Antibody edits against an AHH domain-containing protein

The target is a bacterial AHH domain-containing protein: MGIKSGSKAGIKSGTTTKPNQVHHYATNKSKTYTPQLEEIANRYGLDLDDAWNKDLLPHQGRHPNAYHEYVLDSMKQFDNIAQGDKDIFLKLFDNLKNNVKSNPDMLYKDYWK

The starting antibody Fv, numbered sequentially along each chain: VH: EVHLVESGGALVKPGGSLKLSCAASGFTFSEYPMSWVRQTPDKRLEWVATINWNGGSTYYPDSVKGQFTISRDNAKNTLYLQMSSLKSEDTAMYYCSISENGGLKYWGQGTSVTVSS VL: DVLMTQTPLSLPVSLGDQASISCKSSQSLDQFFGLTFLEWYLQKPGQSPKLLVYKVSNRASGVPDRFSGSGSGTDFTLKISRVEAEDLGTYYCFQIGINDRAFGGGTKLEIK

All structures here are modelled, and every effect on binding is computed from them rather than measured.

What happens when the starting design, our first reference, takes heavy Gly102Arg and light Arg101Tyr?

Prediction: Affinity decreases sharply, and the variant has no reliable pose. In the reference, light Arg101 in CDR-L3 hydrogen-bonds to the backbone of target Ile81 and Ala82, which tyrosine probably cannot reproduce. Arginine may also crowd heavy position 102, beside target Asp85, Asp87 and Ile88.

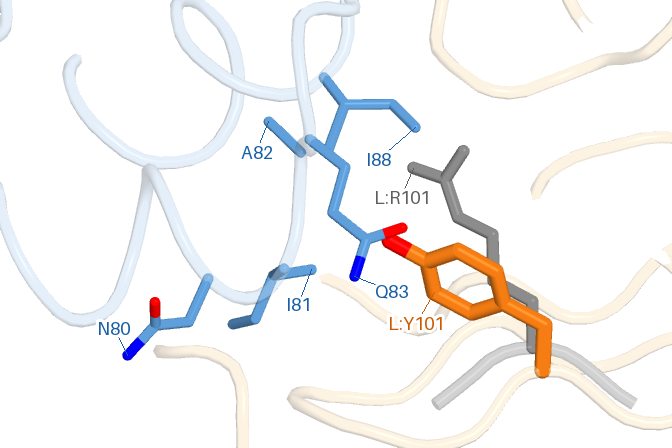
Light Arg101Tyr overlaid on the reference pose near target Ile81, Ala82 and Gln83, with the old side chain gray, the new one orange and target residues blue. Only one of the repeated predictions is pictured each time, with dashes for its possible hydrogen bonds; some don't hold up in repeat predictions, and the text doesn't count them.

How do heavy Trp53Tyr and light Ile98Val fare?

Prediction: Affinity increases, making this the reference. In CDR-H2, tyrosine keeps tryptophan's hydrogen bond to the target Asn42 backbone and its packing on Tyr44 and Gly45, while a bond to Arg43 becomes packing. Valine, like isoleucine, touches target Ile81. Hydrogen bonds shift elsewhere, but the contacts offer no clear explanation for the gain.

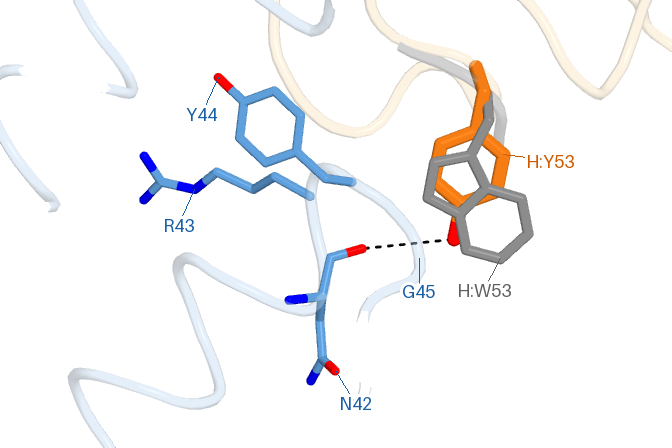
Heavy Trp53Tyr beside target Asn42, Arg43, Tyr44 and Gly45.

What about heavy Tyr59Gln with light Gly97Asn?

Prediction: Affinity is much lower, with no dependable pose. Heavy Tyr59 hydrogen-bonds to target Asp79 and rests against Gln83, and glutamine offers neither its ring nor its reach. Light Gly97 only grazes target Asn80 and Ile81, though a side chain there could strain the loop.

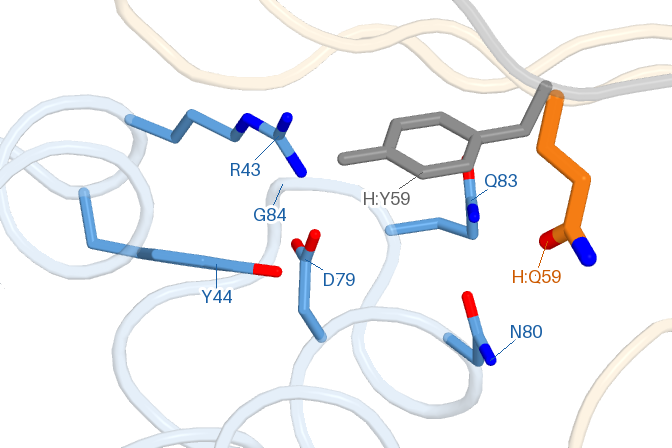
Heavy Tyr59Gln near target Asp79 and Gln83.

And heavy Tyr59Phe with light Phe37Gln?

Prediction: Affinity again decreases steeply, and the placement is uncertain. Phenylalanine lacks the hydroxyl that bonds to target Asp79. Glutamine puts a polar group where light Phe37, in CDR-L1, met the hydrophobic target residues Ile81, Ile88 and Leu92. Either could be costly.

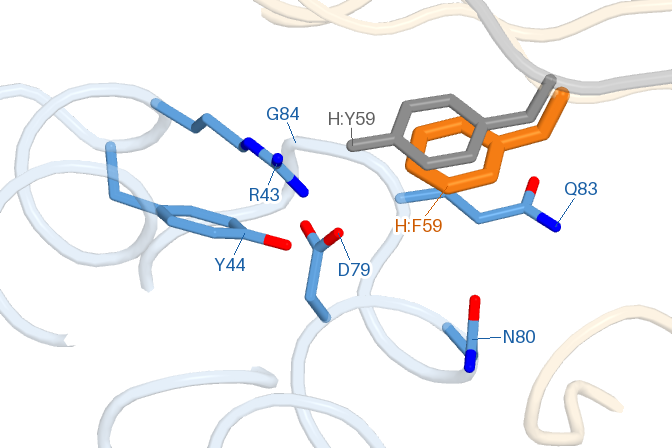
Heavy Tyr59Phe overlaid on the reference pose near target Asp79 and Gln83.

What follows from heavy Pro33Asp and light Leu35Val?

Prediction: Affinity is far lower, and no convincing pose emerges. Heavy Pro33 in CDR-H1 lies against target Gly84 and Asp85, so aspartate would likely bring two negative charges together. Valine may fall short of target Leu92 and Asn95, which light Leu35 reaches.

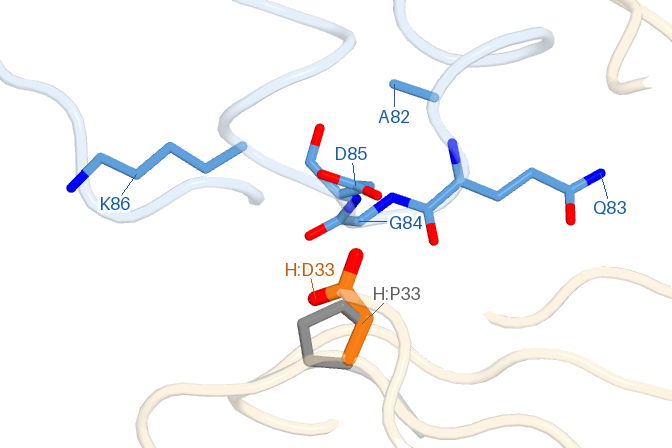
Heavy Pro33Asp overlaid on the reference pose near target Gly84 and Asp85.

How does the design respond to heavy Tyr53Trp and heavy Gly102Leu?

Prediction: Affinity is about the same, and the reference stays. Tryptophan only brushes target Arg43, giving up tyrosine's bond and packing. In CDR-H3, leucine replaces glycine's backbone bond to target Asp85 with packing against Ala82, Asp85 and Ile88. Losses and gains may cancel.

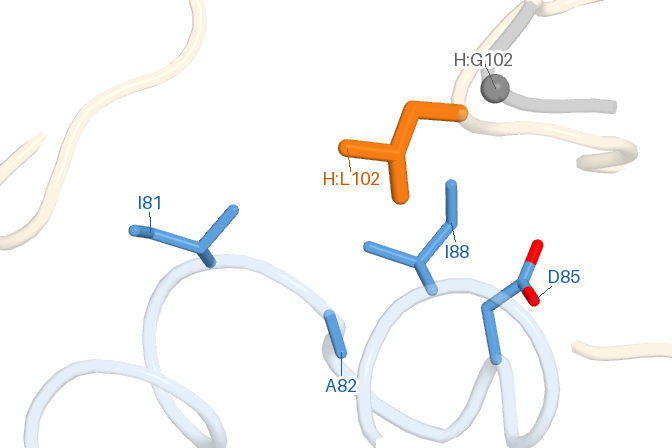
Heavy Gly102Leu near target Ala82, Asp85 and Ile88, with the reference overlaid on the variant's pose.

What do heavy Ser99Lys and light Phe37Leu do together?

Prediction: Affinity is higher, and both edits carry forward. Serine barely met target Asp85, and lysine sits loosely by Ala82, Gln83 and Asp85, where positive charge may help even without a salt bridge. Leucine keeps only target Ile88 of phenylalanine's partners. Elsewhere, light Phe33 gains packing on target Phe78 and a backbone bond to Asn95, and light Arg101 bonds to the target Asn80 backbone. Other contacts are lost, but the overall fit may be better.

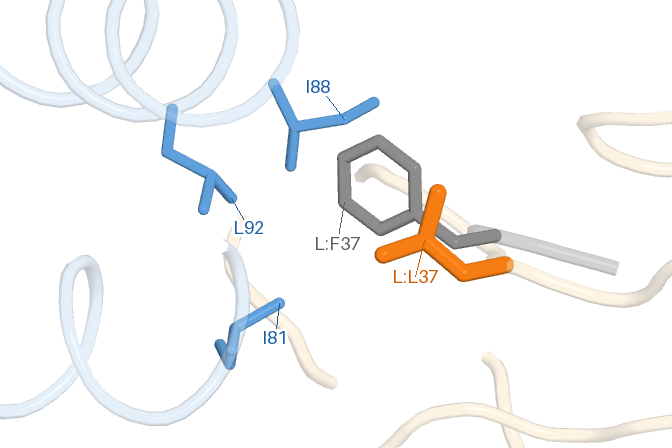
Light Phe37Leu beside target Ile81, Ile88 and Leu92.

Where do heavy Tyr53Trp and heavy Lys99Ile lead?

Prediction: Affinity decreases. Tryptophan bonds to the target Arg43 backbone but loses tyrosine's packing from Arg43 to Gly45. Isoleucine presses an uncharged side chain against target Asp85, plausibly a poorer match than lysine. The contacts just gained by light Phe33 and Arg101 also disappear.

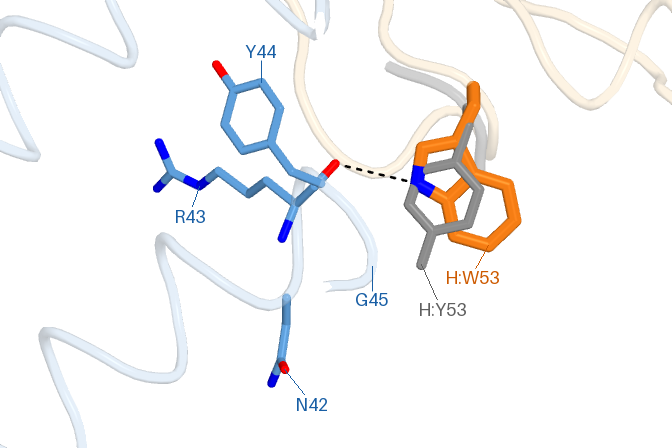
Heavy Tyr53Trp beside target Asn42, Arg43, Tyr44 and Gly45.

What comes of heavy Pro33Ala and light Leu29Ser?

Prediction: Affinity increases, and this variant becomes the reference. Alanine touches target Gly84 as proline did, and neither residue at light position 29 makes lasting contact with the target. Heavy Lys99 now packs against target Gln83, perhaps because the loops settle differently, but the contacts explain little.

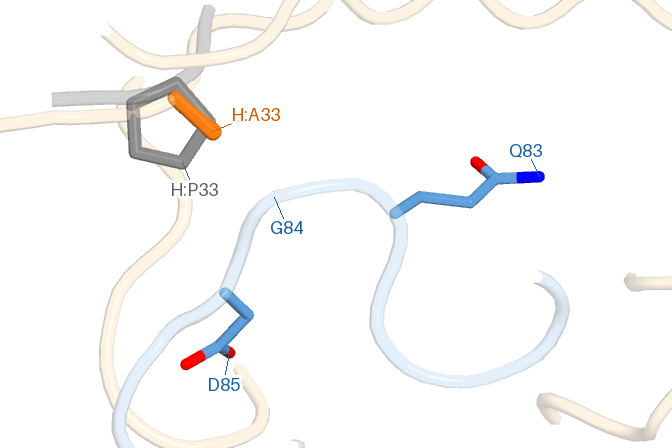
Heavy Pro33Ala near target Gln83, Gly84 and Asp85.

How about heavy Tyr59Phe with light Arg101Val?

Prediction: Affinity is much lower. Phenylalanine stays against target Gln83 but loses Asp79. Light Arg101 bonded to target Gln83 and the backbone of Asn80 and Ile81, whereas short, nonpolar valine makes no stable contact. Heavy Glu100 also comes close to the like-charged target Asp87. The missing hydrogen bonds are a likely cause.

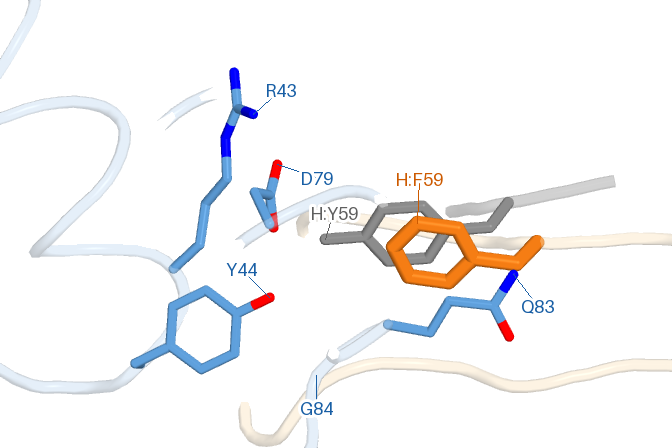
Heavy Tyr59Phe near target Asp79 and Gln83.

What is the effect of heavy Tyr53Arg and light Phe33Tyr?

Prediction: Affinity decreases markedly. Arginine loses the bond to target Asn42 and only skims Tyr44 and Gly45, suggesting that a ring suits this surface better. At light position 33, tyrosine adds a bond to target Ser74 and keeps Phe78 and Asn95, but loses Leu96. Its hydroxyl may be awkward in this largely hydrophobic patch.

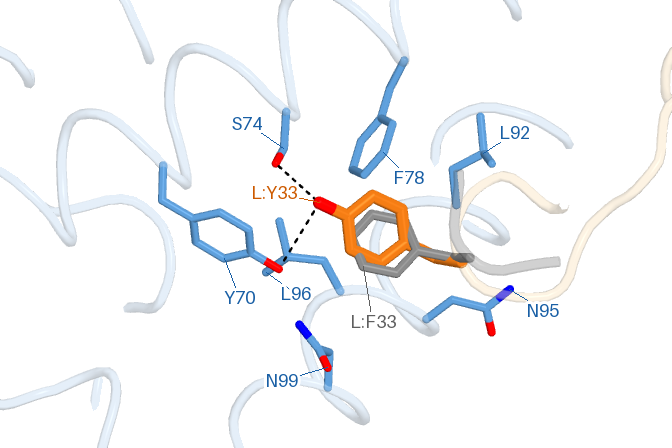
Light Phe33Tyr among target Ser74, Phe78, Asn95 and Leu96.

How do heavy Asn101His and light Arg101Ser compare with the reference?

Prediction: Affinity is far lower. Histidine still lies against target Asp87 and now hydrogen-bonds to it, but asparagine's backbone bond to Asp85 is gone. Serine keeps none of arginine's contacts with target Asn80, Ile81 and Gln83. As with valine, lack of reach is a plausible problem.

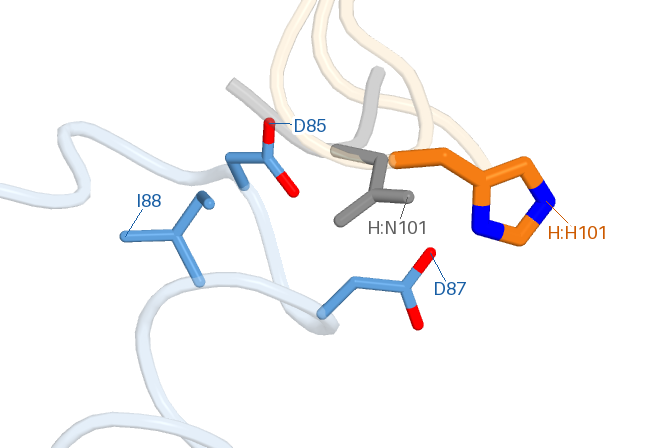
Heavy Asn101His near target Asp85, Asp87 and Ile88.

What happens with heavy Tyr59Arg and light Asn99His?

Prediction: There is a large decrease in affinity. Arginine swaps tyrosine's hydrogen bond to target Asp79 for a salt bridge and adds a bond to Asn80, but it also approaches the positive target Arg43. Repulsion and the missing ring may outweigh those additions. Light position 99 has no consistent target contact before or after.

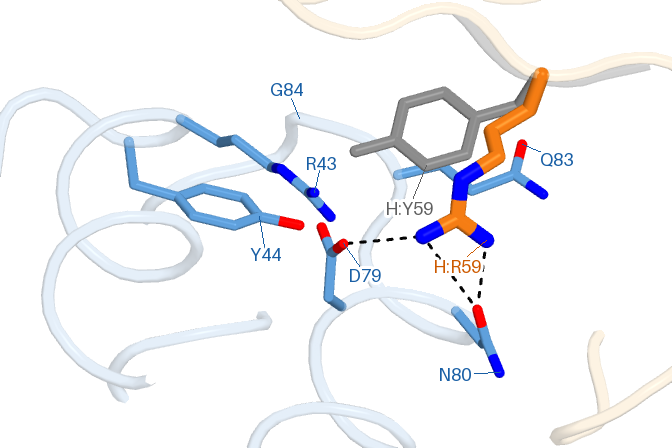
Heavy Tyr59Arg near target Arg43, Asp79, Asn80 and Gln83.

What about heavy Lys99Ser with heavy Glu100Ile?

Prediction: Affinity is considerably lower. Serine bonds to target Asp85 but gives up lysine's charge and its packing on Gln83, and light Arg101 loses its bond to target Asn80. Isoleucine, like glutamate, hardly reaches target Asp85 and Asp87, so any effect it has may come through the shape of CDR-H3.

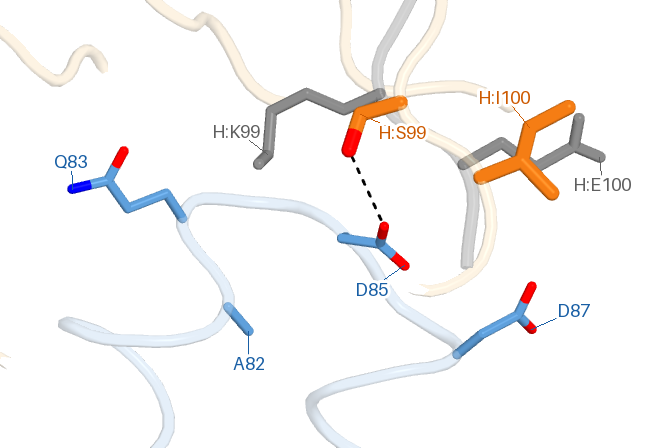
Heavy Lys99Ser and Glu100Ile near target Ala82, Gln83, Asp85 and Asp87.

The best design carries heavy Pro33Ala, Trp53Tyr and Ser99Lys with light Leu29Ser, Phe37Leu and Ile98Val. Its interface is confidently modelled, and its predicted affinity is far higher than the starting design's: VH: EVHLVESGGALVKPGGSLKLSCAASGFTFSEYAMSWVRQTPDKRLEWVATINYNGGSTYYPDSVKGQFTISRDNAKNTLYLQMSSLKSEDTAMYYCSIKENGGLKYWGQGTSVTVSS VL: DVLMTQTPLSLPVSLGDQASISCKSSQSSDQFFGLTLLEWYLQKPGQSPKLLVYKVSNRASGVPDRFSGSGSGTDFTLKISRVEAEDLGTYYCFQIGVNDRAFGGGTKLEIK

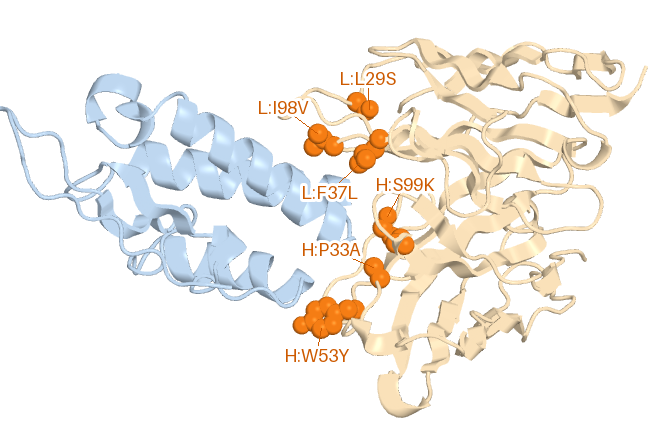
The final complex, with the target pale blue, the binder pale orange and side chains that differ from the start as orange spheres.

Because edits came in pairs, what this target wants is inferred from patterns. The predictions favor hydrogen bonds around target Asp79 to Gln83, supplied by tyrosine at heavy 59 and arginine at light 101. Every variant replacing either had much lower predicted affinity. They also favor tyrosine at heavy 53 against target Asn42 to Gly45, a small uncharged residue at heavy 33 by Gly84, and lysine at heavy 99 beside Gln83 and Asp85, with heavy Asn101 and Gly102 bonding to Asp85 through their backbones.

On the light chain, the predictions favor nonpolar side chains against the target's helices: Phe32, Phe33, Leu35, Leu37, Ile96 and Val98 cover a surface that includes target Phe78, Ile81, Ile88, Leu92 and Leu96. They argue against polar groups on that surface, negative charge next to target Asp85 and positive charge next to target Arg43, even when an edit brings a new hydrogen bond or salt bridge.